# Mutating a minibinder against a Clostridium phosphotransferase family protein

The target was a phosphotransferase enzyme family protein from Clostridium, possibly a single domain of it. Its binding site was a largely helical surface. Tyr152, Tyr155, Tyr156, Phe159, Val160, Thr162, Leu163 and Leu166 formed an aromatic and mostly nonpolar strip, bordered by Asp119, Lys120 and Tyr122 on one side and by Asp164, Asp167, Phe169 and Trp170 toward the end of the chain. The binder, 80 residues long, met this surface with its first two helices and nearby loops.

Target sequence: MWEELTKELDKLSPKEMSAQYHFLGEGIARRVYALDDEYVIKISKGIDGFYQNSVENYVFQNASSNLKTILCPIEYFTPKHIVMRRATPMSFFTKTKYINISNFTGYSHIKDYLDTLTDKFYLLEEDLYSPTSWGFLDNSLRLIDYGCTSNYGDYYYDFVFTLDKLDNFW

Starting binder: MKKLSKKEQKVIDEMIEFIQERYEEYKKSGDKPLLNLVIKHVDLLLDKGYIHLSSPELKEILNDPEFKEEFKEYIKKKHQ

The predicted pose of the binder on its target:
Amino acid sequence: MWEELTKELDKLSPKEMSAQYHFLGEGIARRVYALDDEYVIKISKGIDGFYQNSVENYVFQNASSNLKTILCPIEYFTPKHIVMRRATPMSFFTKTKYINISNFTGYSHIKDYLDTLTDKFYLLEEDLYSPTSWGFLDNSLRLIDYGCTSNYGDYYYDFVFTLDKLDNFW
Amino acid sequence: MKKLSKKEQKVIDEMIEFIQERYEEYKKSGDKPLLNLVIKHVDLLLDKGYIHLSSPELKEILNDPEFKEEFKEYIKKKHQ
Repeated sequence: MWEELTKELDKLSPKEMSAQYHFLGEGIARRVYALDDEYVIKISKGIDGFYQNSVENYVFQNASSNLKTILCPIEYFTPKHIVMRRATPMSFFTKTKYINISNFTGYSHIKDYLDTLTDKFYLLEEDLYSPTSWGFLDNSLRLIDYGCTSNYGDYYYDFVFTLDKLDNFW
Repeated sequence: MKKLSKKEQKVIDEMIEFIQERYEEYKKSGDKPLLNLVIKHVDLLLDKGYIHLSSPELKEILNDPEFKEEFKEYIKKKHQ
């Protein structure tokens, strides 16, 4: 289902894509569209987008079951396309520069989860505390943008992805 | 141990060189996050079978008492 859809979407220019799907936003590395009320698609603009999609997939696939509870779920992944559940961005509700973790009822472990994301997965700490990285899905707070890494993360993921490529030849 | 083509071995050799350079940088700076990165890089290569604990290219690092102790602690935590 997703594989067939993404193959058809690859035939569309950005203009054609925006004519058929609601454009949600664009960063340096990716364009994001609503597929419907339930799903979004993040489409890589180039190598930086391939990297961010690959990091998001790595984090989601390797997170513990508990850590996954604060991640917006990935339904489909290639370096070019990520399909993710559609959350309501936190930025619709706040204009603050940083989120206050203590305000999140029921998230007593949130600090430990964010520390794991920076220490184990090398996610950029500044992004983890930005309202633009969070959203609400199924009455829970979820990280919706987790593909940006620290400088040490760039080195770490270089090895991970290079070795993945080598493994695929065997 | 994996059997590698000449091209693949060159990639691994470059990764080993990067590890060596980052460890030398750690020894000069004392930057613990850099040590943690080196440990993880060595572990990735070992886990995937691209190097062995007896590998001559990493002999100095693998035999360094500080590296051995920190690597042992990392592996212990990884399996918890």

All structures and effects on binding described here were computed, not measured. Each mutant was compared with the reference, meaning the best design up to that point, initially the starting binder.

## 1. K3Q and K40Y

The binder's Lys3, in a loop, only grazed the target's Trp170. Lys40, on helix 2, hydrogen-bonded to Tyr122 and the backbone of Asp119 and lay against Tyr122 and Tyr156. The mutant was predicted to impair binding severely, and no reliable pose emerged. Tyrosine may have been too rigid to replace the lysine, though the two mutations could not be separated.

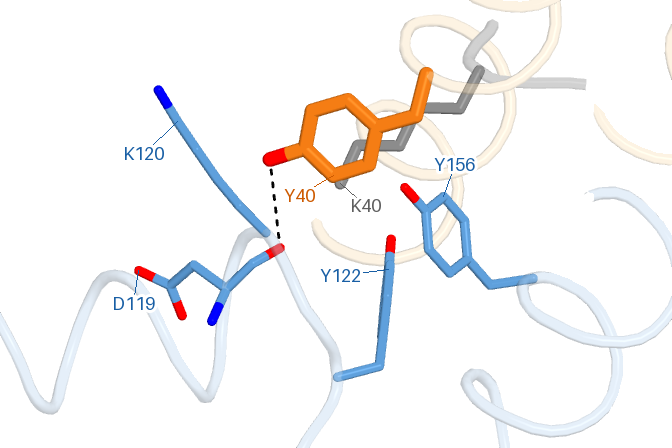
K40Y near the target's Asp119, Lys120, Tyr122 and Tyr156, with the old side chain in gray, the new one in orange and target residues in blue. Only one of the repeated predictions is pictured each time, with dashes for its possible hydrogen bonds; the discussion ignores those that don't recur across predictions.

## 2. L45F and K48N

On binder helix 2, Leu45 and Lys48 both rested on the target's Leu163, and Lys48 formed salt bridges with Asp164 and Asp167. This mutant came out far behind in the prediction, with no dependable placement on the target. Asparagine is short and uncharged, and phenylalanine is bulkier than leucine, so lost salt bridges or crowding could have been responsible.

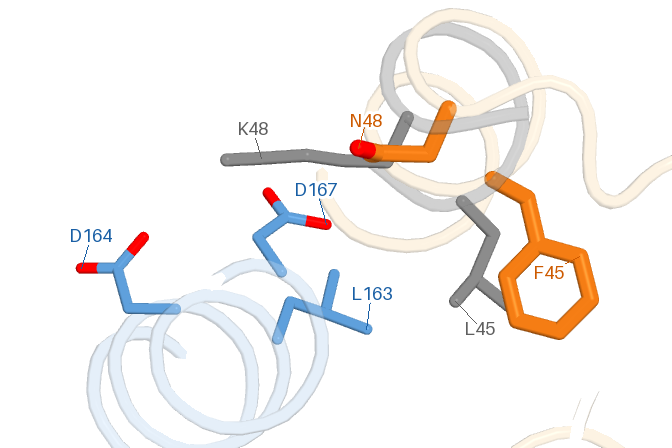
L45F and K48N, laid onto the reference pose, beside the target's Leu163, Asp164 and Asp167.

## 3. L44M and K48N

Here the replacement of Lys48 was paired with a mutation of Leu44, which packed against the target's Tyr156 and Val160. The modelled interface deteriorated sharply, again leaving no trustworthy pose. Since leucine to methionine is usually a mild change, suspicion fell on the shared K48N, although it was never tested alone.

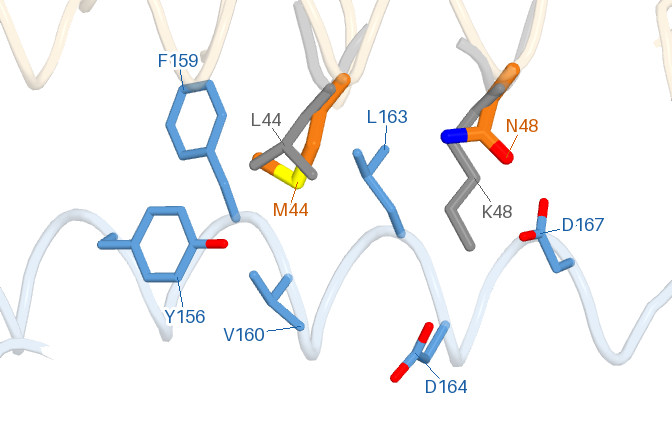
L44M and K48N, superposed on the reference pose, with the target's Tyr156, Val160, Leu163, Asp164 and Asp167.

## 4. D31Q and P33L

The binder's loop residue Asp31 hydrogen-bonded to the target's Tyr152, while Pro33, at the start of helix 2, leaned on the same ring. The pair was predicted to be strongly deleterious, and the binder could not be placed with confidence. Aspartate and proline often stabilize the beginning of a helix, so the mutations may have disturbed local shape as well as contacts.

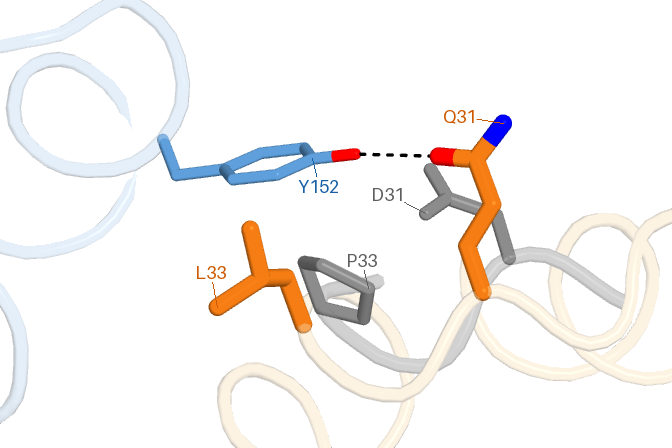
D31Q and P33L next to the target's Tyr152.

## 5. S5N and V11I

Ser5, in a binder loop, had no persistent contact with the target, and Val11, on helix 1, only brushed Thr162 and Leu166. The mutant was predicted to improve binding and became the reference. Asn5 still made no lasting contact, whereas Ile11 packed against Leu166. Isoleucine's extra carbon plausibly closed a small gap, although a contribution from S5N could not be excluded.

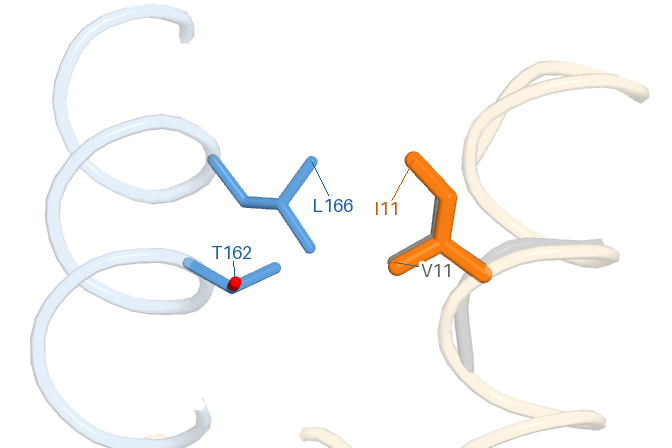
V11I with the target's Thr162 and Leu166.

## 6. D31F and K48Q

These mutations replaced the aspartate that hydrogen-bonded to the target's Tyr152 and the lysine that paired with Asp164 and Asp167. The prediction put the mutant far behind, without a credible pose. Phenylalanine cannot make the aspartate's hydrogen bond and glutamine cannot form salt bridges, so both ends of helix 2 may have loosened.

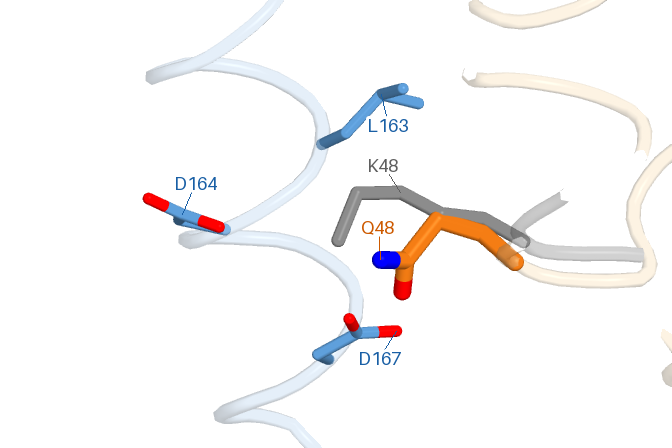
K48Q beside the target's Leu163, Asp164 and Asp167.

## 7. H41L and K48H

The binder's His41, on helix 2, hydrogen-bonded to the backbone of the target's Tyr155 and contacted Tyr155 and Phe159. Lys48 still held its salt bridges to Asp164 and Asp167. The modelled interface improved, and both mutations joined S5N and V11I in the reference.

Leu41 packed against Tyr156 and Phe159, and the binder's Leu37 additionally reached Tyr152. His48 lay against Leu163 and Asp167 and hydrogen-bonded to the latter. Helix 2 may have settled more snugly onto the aromatic strip, but neither mutation could be credited alone. In this combination, the salt bridges at position 48 were dispensable.

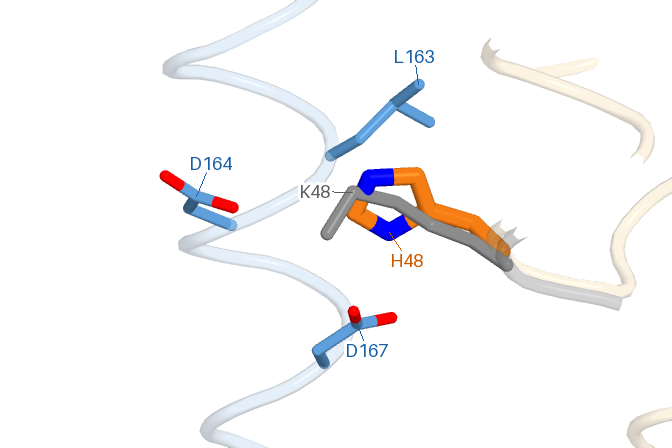
K48H with the target's Leu163, Asp164 and Asp167.

## 8. L34N and L37F

Early in binder helix 2, Leu34 touched the target's Tyr152, and Leu37 sat against Tyr152, Tyr155 and Tyr156. The mutant was predicted to impair binding. Phe37 kept the leucine's partners and added Tyr122, but Asn34 scarcely reached Tyr152, and the binder's Lys40 lost its packing on Tyr156. The larger ring may have gained its contact at a neighbor's expense, while asparagine offered less nonpolar surface.

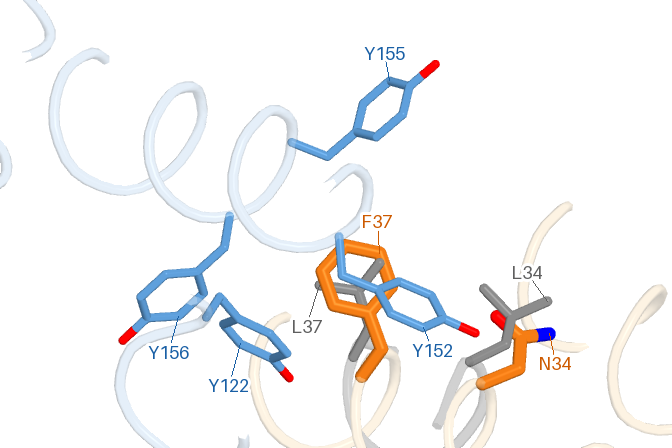
L34N and L37F among the target's Tyr122, Tyr152, Tyr155 and Tyr156.

## 9. I11F and L41I

In the reference, Ile11 contacted the target's Leu166, and Leu41 contacted Tyr156 and Phe159. The mutant came out far behind in the prediction. Ile41 kept the same partners, but Phe11 lay against Phe159 and Thr162 instead of Leu166. Along helix 1, Ile12 lost Leu166, Met15 lost Thr162 and Ile19 lost Phe159. The bulky ring probably displaced that helix, a cost that a new hydrogen bond from the binder's Lys40 to the Lys120 backbone did not offset.

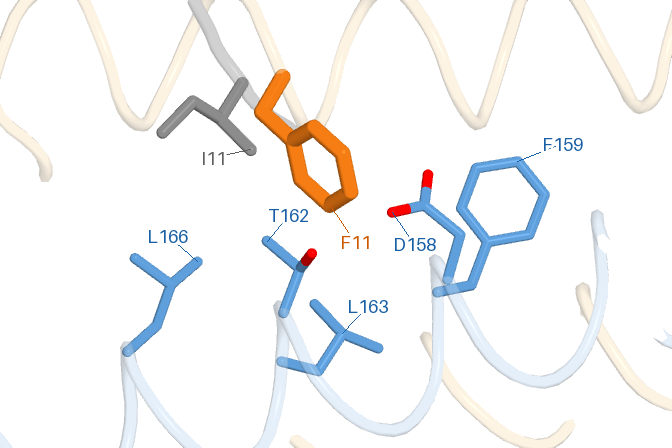
I11F near the target's Phe159, Thr162, Leu163 and Leu166.

## 10. K40W and L45D

The binder's Lys40 supplied hydrogen bonds to the target's Asp119 backbone and Tyr122, while Leu45 covered Leu163. Replacing both was predicted to be highly deleterious, and no convincing pose remained. Tryptophan may have been too large for the lysine's place, and aspartate would have put a charge against a nonpolar side chain.

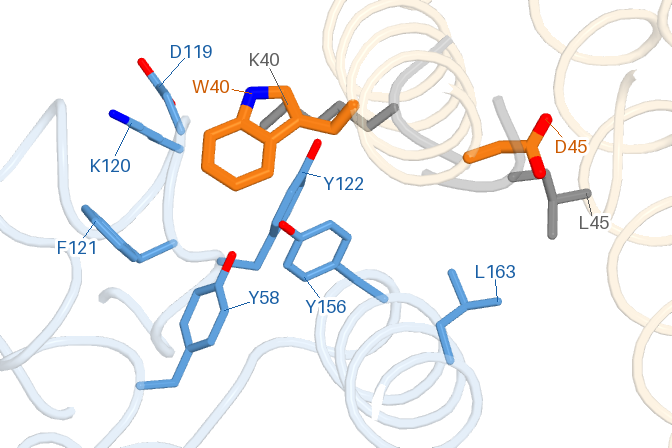
K40W and L45D with target residues including Asp119, Tyr122, Tyr156 and Leu163.

## 11. M15D and K40L

Met15, on binder helix 1, spanned the target's Phe159, Thr162 and Leu163, and Lys40 combined hydrogen bonding with packing on Tyr122 and Tyr156. The modelled interface deteriorated greatly. Asp15 retained only Phe159. Leu40 kept the packing but lost the hydrogen bonds, which the binder's Asn36 took over. That partial compensation suggested that a short, charged residue at position 15 bore much of the cost, though this was not isolated.

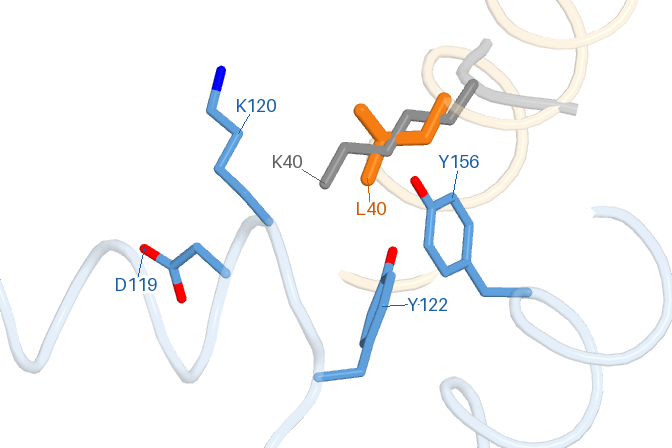
K40L beside the target's Asp119, Lys120, Tyr122 and Tyr156.

## 12. N36T and L41E

The binder's Asn36 had only a glancing contact with the target's Tyr122, while Leu41 lay against Tyr156 and Phe159. The pair was predicted to be roughly neutral, and the reference was kept. Thr36 remained marginal, Glu41 contacted only Phe159, and the binder's Arg22 replaced Phe18 against Tyr155. These contacts did not clearly explain why a charge was tolerated here, but position 41 apparently did not require a hydrophobic residue.

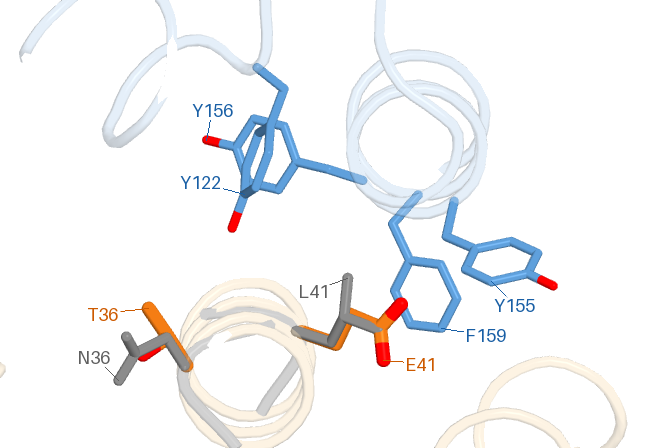
N36T and L41E with the target's Tyr122, Tyr155, Tyr156 and Phe159.

## 13. L34D and L45I

These binder leucines rested on the target's Tyr152 and Leu163, respectively. The mutant was predicted to impair binding heavily. Asp34 packed against Tyr152 and hydrogen-bonded to it, but Asp31 lost its own bond to that residue. Ile45 hardly reached Leu163, although the binder's Tyr50 gained a hydrogen bond to the Leu166 backbone. Isoleucine branches closer to the backbone than leucine, which may have left Leu163 poorly covered.

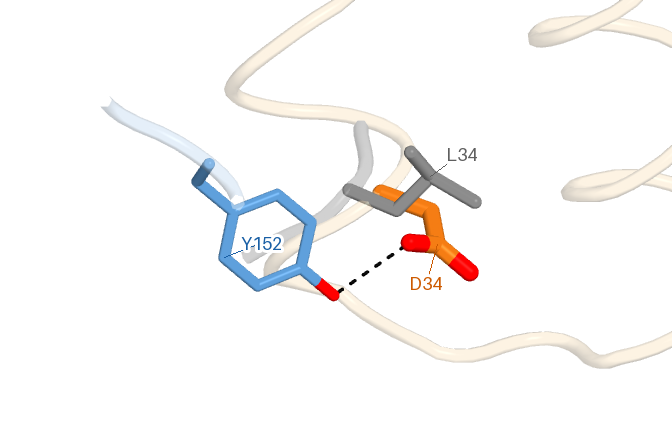
L34D next to the target's Tyr152.

## 14. K40R and H48R

The binder's Lys40 was hydrogen-bonded to the target's Asp119 backbone and Tyr122, and His48 to Asp167. Predicted binding was essentially unchanged, so the reference stood. Arg40 hydrogen-bonded to Tyr156 and the Lys120 backbone and packed against both residues. Arg48 contacted Leu163 and restored the salt bridges to Asp164 and Asp167. Both arginines seemed to trade one workable set of contacts for another.

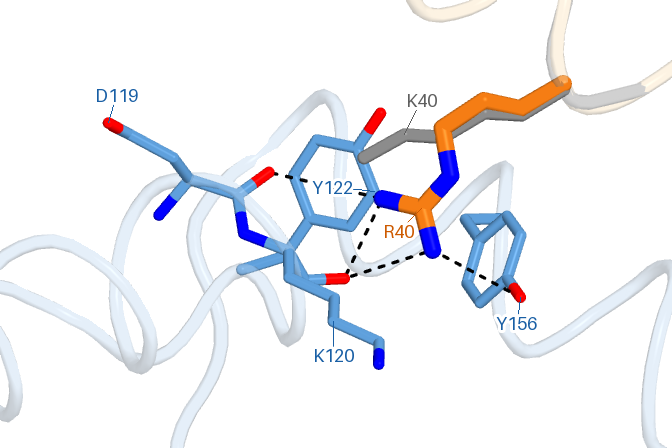
K40R among the target's Asp119, Lys120, Tyr122 and Tyr156.

## 15. L34Q and L45A

The binder leucines against the target's Tyr152 and Leu163 were replaced again, now with glutamine and alanine. The mutant fell far behind in the prediction. Gln34 still packed against Tyr152, but Ala45 made almost no contact with Leu163. As with isoleucine, weakened packing at position 45 was a likely cause, although the polar residue at 34 may have contributed.

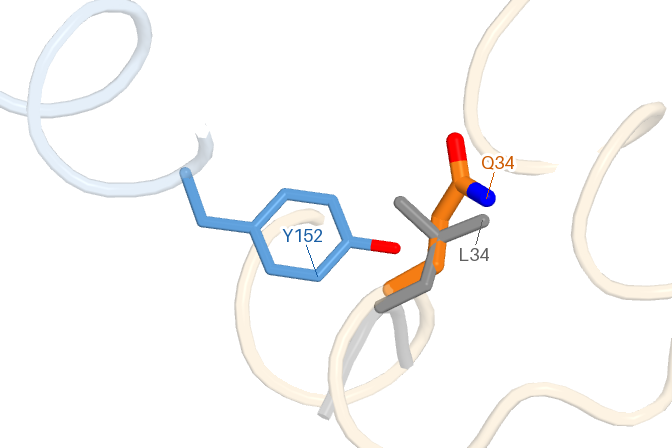
L34Q beside the target's Tyr152.

## The final design

The best design was mutant 7, carrying S5N, V11I, H41L and K48H. It came out ahead of the starting binder in the prediction, with a confidently modelled interface.

Final binder: MKKLNKKEQKIIDEMIEFIQERYEEYKKSGDKPLLNLVIKLVDLLLDHGYIHLSSPELKEILNDPEFKEEFKEYIKKKHQ

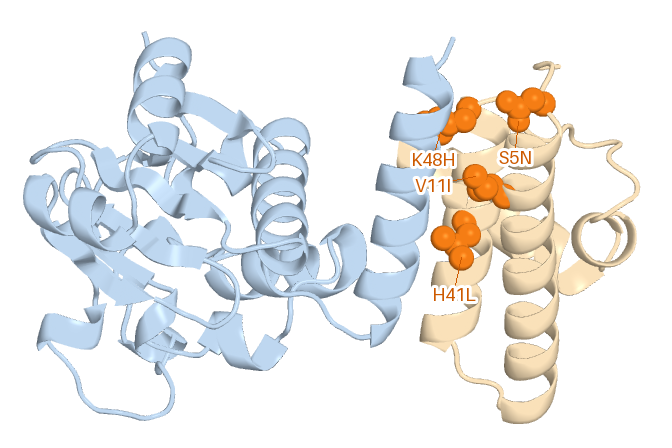
The final complex, with the target in pale blue, the binder in pale orange and side chains that differ from the start as orange spheres.

## What the predictions favored

The predictions favored close nonpolar packing along the target's helical strip. On binder helix 1, Ile11 and Ile12 met Leu166, while Met15, Phe18 and Ile19 gathered around Phe159. On helix 2, leucines 34, 37, 41, 44 and 45 covered the surface from Tyr152 to Leu163. Position 41 was carried forward as leucine but tolerated glutamate in one mutant.

At the edges, the predictions favored specific polar partners: Asp31, beside Pro33, for the target's Tyr152; a long, basic lysine or arginine at 40 for the Asp119 to Tyr122 region; and histidine or arginine at 48 for Asp167, which the binder's Lys2 and Tyr50 also engaged.

Because mutations came in pairs, the warnings were provisional. The predictions disfavored mutants with aromatic bulk at 11, 37 or 40, aspartate at 15, polar residues at 34, asparagine or glutamine at 48, and every tested replacement of Asp31 or Leu45.